Designing an antibody against a polyhydroxyalkanoic acid system family protein

A protein face crowded with acidic and basic side chains poses a chemical problem: a binder must displace water from those groups and repay the cost through packing, hydrogen bonds or opposite charges. Here the site was a set of strands and a connecting loop on a polyhydroxyalkanoic acid system family protein from Hyphomicrobiales, and the binder was an antibody Fv. All structures and binding effects described here were inferred by computation, and none was measured.

The target sequence, possibly one domain of the protein: MTDANPALIVLIPHNLGKAEANRRIRSGLERVKDSFAGKLSVIDEAWTEDRLEFRVAILGQAASGAIDIAEDNVRLAVQLPRLLMMLASKARALVERQGRIMLEKK

The starting antibody: VH: EVQLVESGGGLVQPGRSLKLSCLASGSTIDKYRTKWIRQAPGKGLEWVASISAYIDEIYYADTVKGRFTISRDNARNTLYLQMTSLRSEDTALYYCAAEGLRRRGELKDFWGPGTVVTVSS VL: EIVLTQSPTTMAASPGEKVTLNCLASSSVNYITWYQQKSGASPKLWIYGTSNLASGVPNRFSGSGSGTSYSLAISSMEAEDVATYYCLHYSNGKSYTFGAGTKLELK

Predicted structure:
């Protein structure tokens, strides 16, 4: 009841271990930035070991979030602006698909 | 580059409440992972609570869950710690700290001088 | 939850001596951070990412380790190195765990 705007939470399991998952997420995020240039731009980002905290613009709307890399999963939390919350289920599906691609064993 | 100054410490009786403030200057506080760290007299450092950069993900040490509330007011550039049901074990110097990575992965870290909280009858 | 055990609790060293401070994690971690705290002062970031010296830290300091075993070393003790050193782990993006500290004194 006293919460700020709740975040969209996506949890993507993996069995790669933390170090390999970290490497894949870092490189996968660079590809996502390139693939979605023009629709997604990074305002701020900061890595601290296995956690990324970020602020991005999505279609001109600001969103903030974090990615946590654990031994058996990767967790994304993102606070979407109200105008984009109508698309939350589609955003979840996209994030889940991209995350599975990044963390998929060959 | 970021300066942090804590205030609001004092002497209080067990069971009472205090609210600590940490005013930031030099940069906006929401760009940093911010936290409260305490140090009892003659003892080591103990993490109390933290808020992530950019979003409001909040975490507490088990020793303070349910009693302490961390919050951040970006408009006032201030981090808070609302403490309730204080115990003698909460007696410590309370530090405010901010951390974040810069370009090329260099970690930056800023601490205030701390504010003293004494919980005693 | 990760527990960090620092040893020794207290250490004295003569000027010029090599110093090694240890930090043992209860389970494997990727990185350890070290802080230096002088008496009466706020802690200062000293080493991050296990082996990277923070800005202003003399080159006589080094950090190393992997898995559960990490260390901070001083190749040649100086009087200004007298301080308490804490290791720190940032667990799962959610919590911070400090070791109890090693107090380094001048012999």
């Amino acid at each position: 009841m006293t919460d700020a705007n709740p975040a969209l939470i996506v949890l993507i399991p993996h069995n790669l271990g933390k170090a390999e998952a970290n490497r894949r997420i870092r490189s996968g995020l660079e590809r996502v930035k390139d693939s979605f240039a023009g629709k997604l731009s990074v305002i701020d980002e900061a890595w601290t070991e296995d956690r990324l905290e970020f602020r991005v613009a999505i279609l001109g709307q600001a969103a903030s979030g974090a990615i946590d890399i654990a031994e058996d999963n990767v967790r994304l939390a993102v606070q979407l602006p109200r105008l984009l919350m109508m698309l939350a289920s589609k955003a979840r599906a996209l994030v889940e698909r991209q995350g599975r691609i990044m963390l998929e064993k060959k | 580059e970021v300066q942090l100054v804590e205030s609001g410490g004092g002497l209080v009786q067990p069971g009472r409440s205090l609210k600590l403030s940490c005013l930031a200057s030099g940069s906006t506080i929401d760009k940093y992972r911010t936290k409260w760290i305490r140090q009892a007299p003659g003892k080591g450092l103990e993490w109390v609570a933290s808020i992530s950069a950019y979003i409001d993900e909040i975490y507490y040490a088990d020793t303070v869950k349910g009693r302490f509330t961390i919050s951040r007011d970006n408009a006032r550039n201030t981090l808070y710690l609302q403490m309730t049901s204080l115990r003698s074990e909460d007696t410590a110097l309370y530090y405010c700290a901010a951390e974040g990575l810069r370009r090329r992965g260099e970690l930056k870290d800023f601490w205030g001088p701390g504010t003293v909280v004494t919980v005693s009858s | 939850e990760i527990v960090l055990t620092q040893s020794p609790t207290t250490m004295a060293a003569s000027p010029g001596e090599k110093v090694t401070l240890n930090c043992l994690a209860s389970s494997s971690v990727n990185y350890i951070t070290w802080y230096q705290q002088k008496s009466g002062a706020s802690p200062k970031l000293w080493i991050y990412g296990t082996s990277n010296l923070a800005s202003g830290v003399p080159n006589r300091f080094s950090g190393s380790g992997s898995g559960t075993s990490y260390s901070l070393a001083i190749s040649s003790m100086e009087a200004e190195d007298v301080a308490t050193y804490y290791c720190l782990h940032y667990s799962n993006g959610k919590s911070y765990t400090f070791g109890a500290g090693t107090k380094l004194e001048l012999k």

Residues are numbered sequentially along each chain, without an antibody numbering scheme. The starting antibody served as the first lead.

1. The first design combined heavy-chain R33S and I55P. R33, in CDR-H1, had formed a salt bridge with target E53 and a hydrogen bond to target T48, while I55, in CDR-H2, had rested on target S64, G65 and Q79. Predicted binding was greatly reduced, and both mutations were dropped. The complex could not be modelled reliably, so no new contacts could be read. Serine probably could not replace the charge pair, and proline may have distorted the loop.

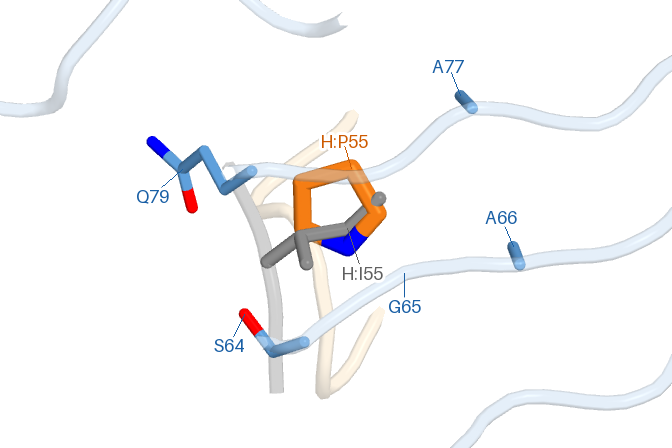
Heavy-chain I55P near target S64, G65 and Q79, with the old side chain in gray, the new one in orange and target residues in blue. Dashes in these pictures mark polar contacts in a single prediction; the discussion ignores those that don't recur across predictions.

2. Heavy-chain Y54F and Y59F each removed a hydroxyl from CDR-H2. Y54 had lain against target D44, E53, F54 and R55, and Y59 had grazed target R51 and R75. The pair was predicted to improve binding, and this design became the current lead. Heavy-chain F54 kept the old partners, added target E45 and made a backbone hydrogen bond to target S64, while heavy-chain F59 only brushed target R51. Heavy-chain S52 gained a hydrogen bond to target E53, and light-chain N30 lost one to target D50. The ring at position 54 may have seated better without its hydroxyl, although the two mutations were not separated.

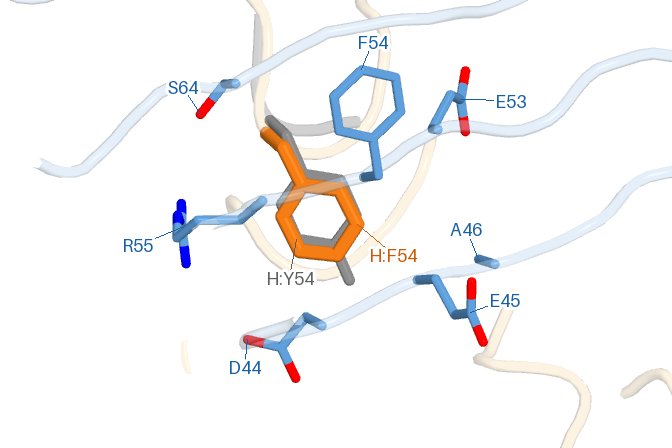
Heavy-chain Y54F among target D44, E45, E53, F54, R55 and S64.

3. Heavy-chain R33E reversed the charge that had paired with target E53, and heavy-chain F54L replaced the ring lying across target D44, E45 and E53 to R55. Predicted affinity was lower than that of the current lead. Heavy-chain E33 had no stable partner, heavy-chain L54 lost its packing on target E45 and R55 despite new backbone hydrogen bonds, and the salt bridge from heavy-chain D30 to target R55 disappeared. Repulsion from target E53 and poorer coverage of the strands were both plausible causes.

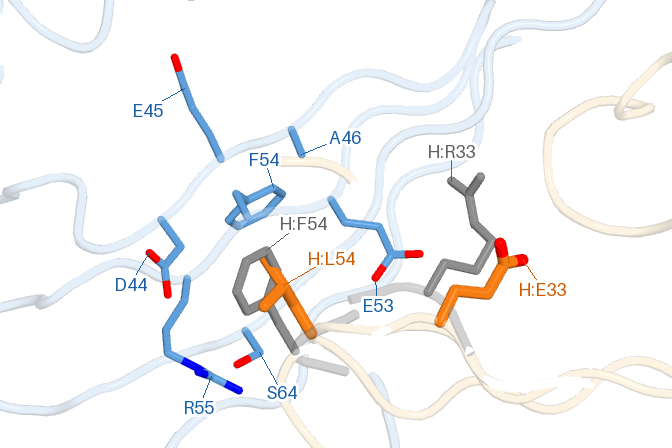
Heavy-chain F54L and R33E with target D44, E45, E53 and R55.

4. This design carried heavy-chain R33H and E57L. R33 had paired with target E53, while E57 had bridged to target R51 and R75, close to the like charge of target D68. Predicted binding was essentially unchanged, and the current lead stayed. In a shifted pose, heavy-chain H33 hydrogen-bonded to target E53, heavy-chain L57 met target A77, and heavy-chain E99 formed a salt bridge with target R51. The new contacts apparently offset the lost ones, which suggested that the original salt bridges were replaceable.

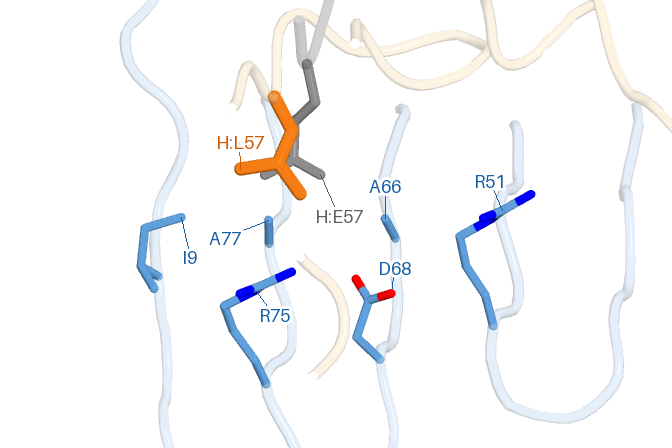
Heavy-chain E57L near target R51, D68, R75 and A77.

5. Heavy-chain A53K and F54N changed adjacent CDR-H2 residues. The alanine had sat against target E53, and the ring had covered target D44, E45 and E53 to R55. Together they were predicted to impair binding severely, and neither was kept. No dependable pose emerged. A small polar amide seemed a poor substitute for a broad aromatic surface, and the long lysine may have added to the cost.

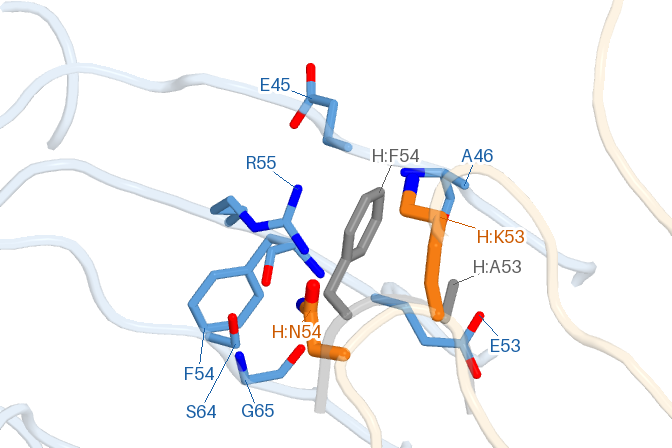
Heavy-chain F54N and A53K, laid onto the earlier design's pose, near target E45, E53, F54 and R55.

6. Light-chain Y31I replaced a CDR-L1 tyrosine that had leaned on target E49. Predicted affinity was about the same, so the mutation was not adopted. Isoleucine contacted the same glutamate, light-chain N30 regained its hydrogen bond to target D50, and heavy-chain S52 lost its packing against target E53. This contact with the target loop did not appear to require a ring.

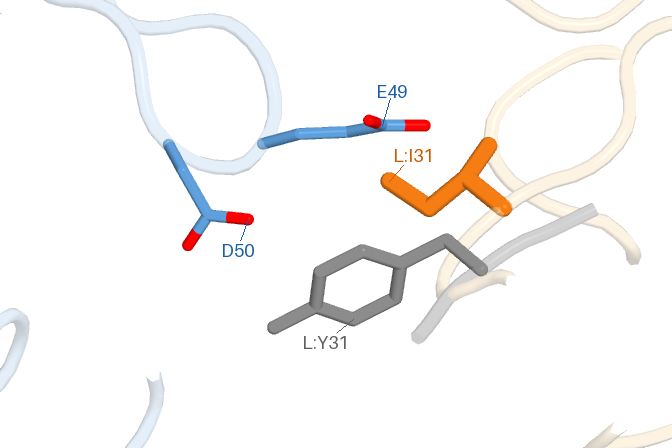
Light-chain Y31I beside target E49 and D50.

7. Light-chain Y31I, at the contact with target E49, was then combined with heavy-chain I58T, where the isoleucine had made no lasting target contact. Predicted binding was improved, and both mutations entered the current lead. Heavy-chain T58 also lacked a partner, light-chain I31 only skimmed target E49, and heavy-chain R33 lost its packing against target T48. Comparison with design 6 pointed to I58T, at least in this combination, but the contacts did not explain the gain.

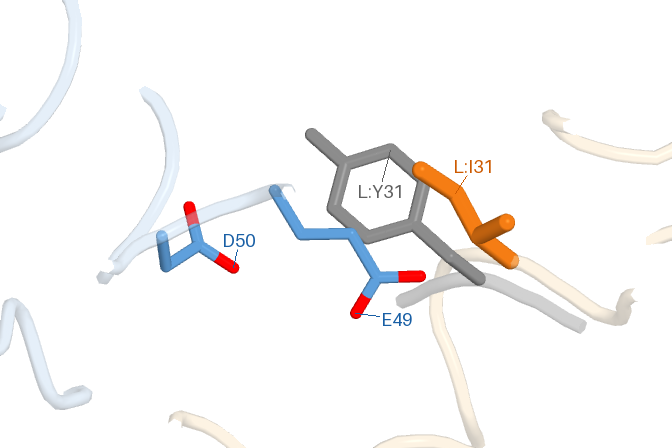
Light-chain Y31I with target loop residues E49 and D50.

8. Heavy-chain E57D shortened the acid that had bridged target R51 and R75, and heavy-chain R104S changed a CDR-H3 residue with no regular target contact. The design had lower predicted affinity and was set aside. Heavy-chain D57 kept the bridge to target R51, lost the one to target R75 and remained near target D68. The shorter acid may have kept the repulsion while giving up some attraction, without the compensation seen in design 4. Light-chain K94 gained packing against target D68, and a contribution from R104S could not be excluded.

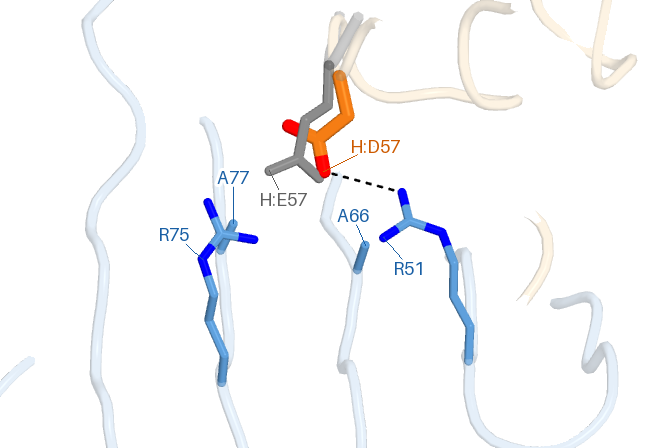
Heavy-chain E57D near target R51, A66, R75 and A77.

9. Heavy-chain A53K was paired with heavy-chain E99H. A53 had lightly touched target E53, and E99, in CDR-H3, had no persistent partner. Predicted binding was reduced relative to the current lead. Heavy-chain K53 lay against target E53 and made a backbone hydrogen bond to it, but formed no salt bridge, and heavy-chain H99 made no stable contact. These contacts left the loss unexplained, though they illustrated that neighbouring opposite charges need not pair.

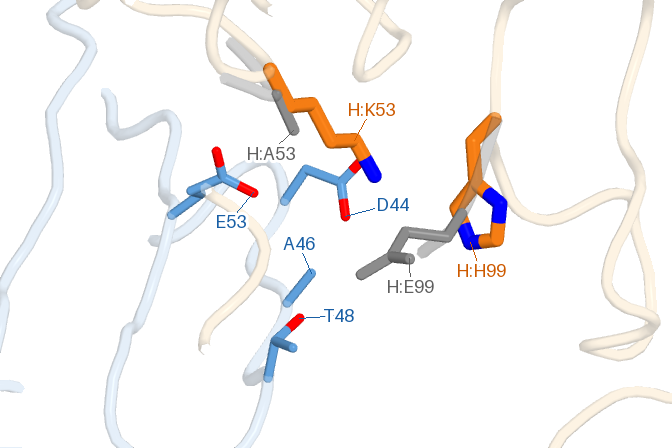
Heavy-chain A53K and E99H with target D44, A46, T48 and E53.

10. Two tyrosines were introduced through heavy-chain D30Y and R104Y. D30, in CDR-H1, had formed a salt bridge with target R55, whereas R104 had not steadily engaged the target. The mutations were predicted to impair binding and were discarded. Heavy-chain Y30 rested against target R55, heavy-chain Y104 found no partner, and heavy-chain L101 gained contact with target A46. Packing on the arginine was probably worth less than pairing with its charge.

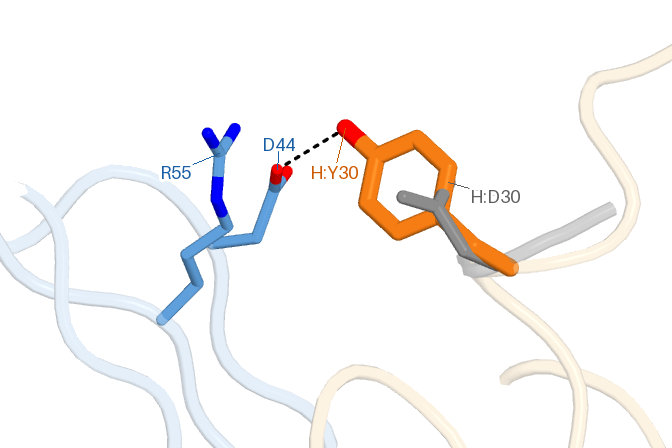
Heavy-chain D30Y beside target D44 and R55.

11. Heavy-chain F54Y returned a hydroxyl to the ring over target D44, E45 and E53 to R55. Heavy-chain I55S shrank a side chain that had covered target S64, G65, A77, V78 and Q79. Predicted affinity was far lower, and the current lead stood. The antibody could not be placed with confidence. Because the starting design had accommodated tyrosine at position 54, suspicion fell mainly on the serine, which offered little nonpolar surface to this uncharged patch.

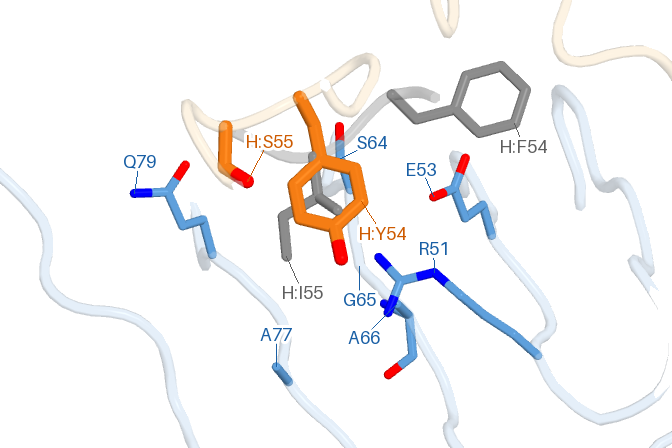
Heavy-chain F54Y and I55S near target E53, S64, G65, A77 and Q79.

12. Heavy-chain D30I and D56R removed two acids. D30 had paired with target R55, and D56 had made a backbone hydrogen bond to target Q79. Predicted binding was reduced, so neither was retained. Heavy-chain I30 scarcely reached target R55, while heavy-chain R56 kept the backbone bond and extended to target M1 and T2. As in design 10, the lost salt bridge was a likely cost, and contacts with a possibly mobile chain end may have repaid little.

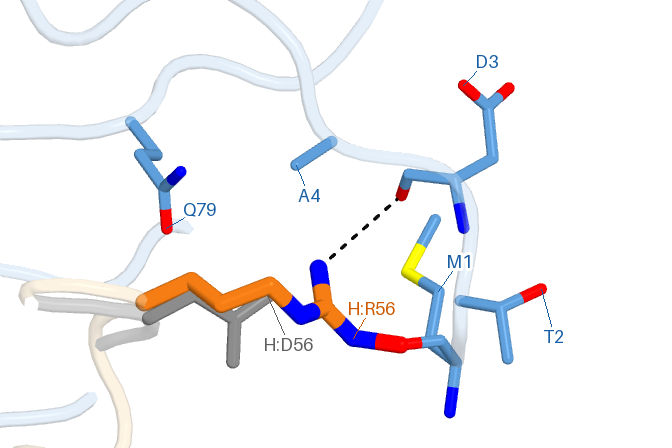
Heavy-chain D56R with target M1, T2 and Q79.

13. Heavy-chain R104P placed proline in CDR-H3, where the arginine had held no stable target contact. Predicted binding was effectively unchanged, and the current lead kept its arginine. Proline did not engage the target either. Tolerance of so different a residue suggested that the losses in designs 8 and 10 came mainly from heavy-chain E57D and D30Y.

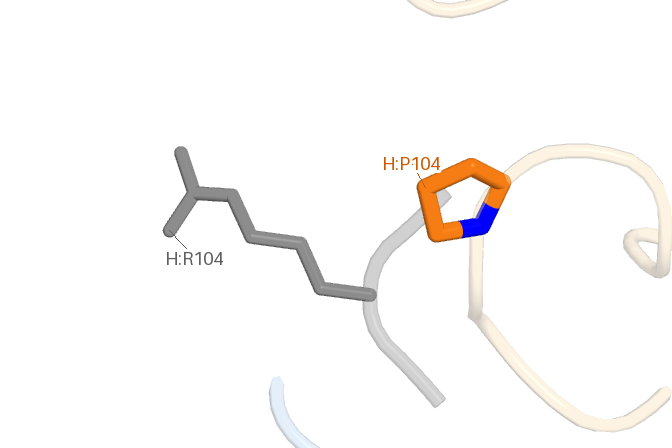
Heavy-chain R104P, with the old binder laid onto the new pose and no target residue close enough to be drawn.

14. This design combined heavy-chain F54L and F59Y. The first ring had spanned target D44, E45 and E53 to R55, and the second had pressed on target R51. A large fall in predicted affinity left the current lead in place. Heavy-chain L54 lost target E45 and E53, and heavy-chain Y59 only grazed target R51, although heavy-chain R33 regained packing against target T48. Looser packing at both mutated positions was the likely cause, with the share of each unknown.

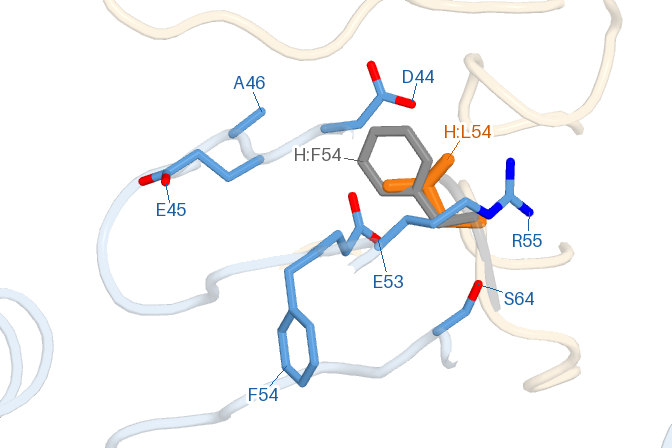
Heavy-chain F54L among target D44, E45, E53, F54 and R55.

15. Heavy-chain F54Y was joined by light-chain G93N in CDR-L3. The phenylalanine had covered target D44, E45 and E53 to R55, with a backbone hydrogen bond to target S64, while the glycine had no steady partner. The pair was predicted to impair binding and was not carried forward. Heavy-chain Y54 lost target E45 and the bond to S64, and light-chain N93 met target R51. This reversed the contact changes at position 54 in design 2, supporting a preference for phenylalanine without isolating it.

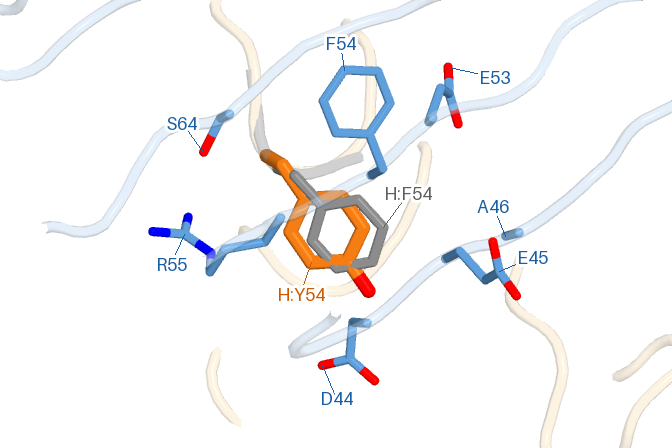
Heavy-chain F54Y with target D44, E45, E53, R55 and S64.

16. Light-chain S91N changed a CDR-L3 serine that had no sustained contact with the target. Predicted affinity was higher, and the design became the current lead. The new asparagine made no stable contact itself, but neighbouring light-chain N92 gained a hydrogen bond and packing with target T48, and heavy-chain D56 settled against target Q79. The effect was probably indirect, perhaps through a loop shape that presented N92 better.

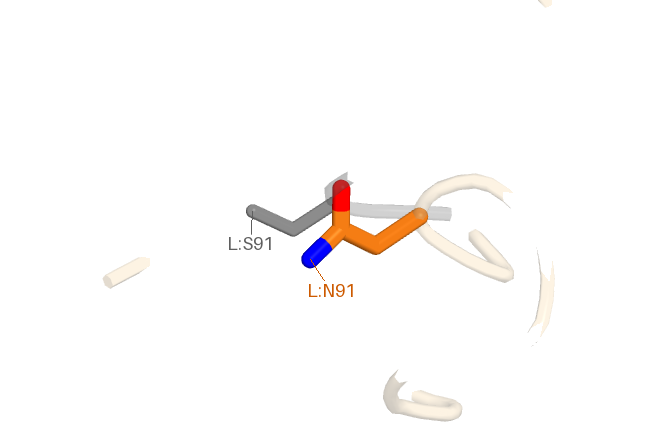
Light-chain S91N, with no target residue near enough to be drawn.

17. Light-chain N92Y and K94R enlarged two CDR-L3 residues. N92 had nestled against target T48, D50 and R51, hydrogen-bonding to T48 and to the backbone of target E49 and D50. K94 had lain against target R51 and formed a salt bridge with target D68. Predicted binding was sharply reduced, and both mutations were rejected. Light-chain Y92 lost those hydrogen bonds and lay against target K18, D50, I69 and A70. Light-chain R94 kept the salt bridge but sat near the positive charges of target R51 and R75, and heavy-chain D56 lost its packing against target Q79. Both the broken polar network and charge repulsion may have contributed.

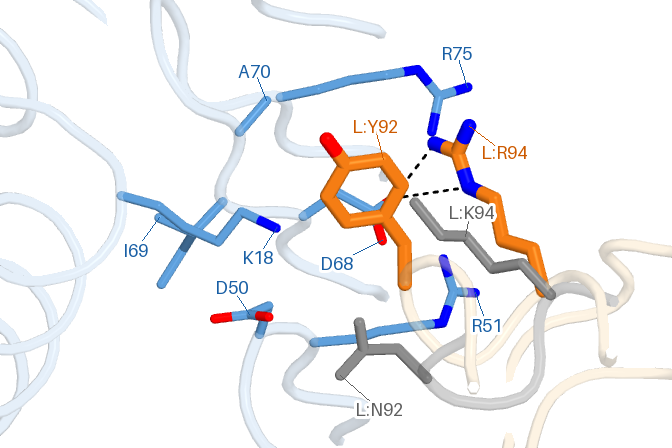
Light-chain N92Y and K94R near target K18, D50, R51, D68, A70 and R75.

The best design overall was design 16, which carried heavy-chain Y54F, I58T and Y59F with light-chain Y31I and S91N. Its predicted binding was greatly improved over the start, and its interface was modelled with confidence.

Its sequence: VH: EVQLVESGGGLVQPGRSLKLSCLASGSTIDKYRTKWIRQAPGKGLEWVASISAFIDETFYADTVKGRFTISRDNARNTLYLQMTSLRSEDTALYYCAAEGLRRRGELKDFWGPGTVVTVSS VL: EIVLTQSPTTMAASPGEKVTLNCLASSSVNIITWYQQKSGASPKLWIYGTSNLASGVPNRFSGSGSGTSYSLAISSMEAEDVATYYCLHYNNGKSYTFGAGTKLELK

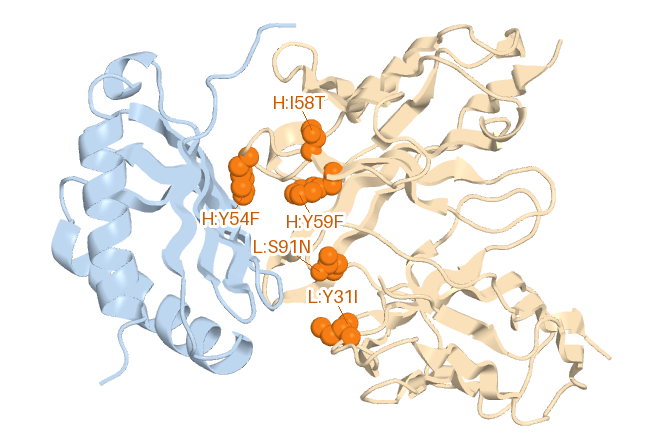
The whole final complex, with the target in pale blue, the binder in pale orange and side chains that differ from the start as orange spheres.

For this target, the predictions favored a nonpolar core in heavy-chain CDR-H2: phenylalanine at 54 across target D44, E45 and E53 to R55, isoleucine at 55 on the patch around target G65 and A77, and phenylalanine at 59 against target R51. Around that core they favored matched charges, with heavy-chain D30 facing target R55, heavy-chain R33 facing target E53, heavy-chain E57 reaching target R51 and R75, and light-chain K94 facing target D68. Histidine at heavy-chain 33 together with leucine at 57 was a comparable alternative. The target loop from T48 to D50 was best served by a compact hydrogen-bonding residue, light-chain N92. Light-chain N91 and heavy-chain T58 were favored without steady contacts of their own, while light-chain 31 and heavy-chain 104 allowed some variation.

The predictions disfavored designs with leucine, asparagine or tyrosine at heavy-chain 54, serine or proline at 55, lysine at 53, an uncharged residue at 30, serine or glutamate at 33, or a shorter acid at 57, as well as bulkier residues at light-chain 92 and 94. Because these mutations were made in pairs, the best supported preferences were those that recurred: phenylalanine at heavy-chain 54, isoleucine beside it, a small residue at 53 and an acid opposite target R55.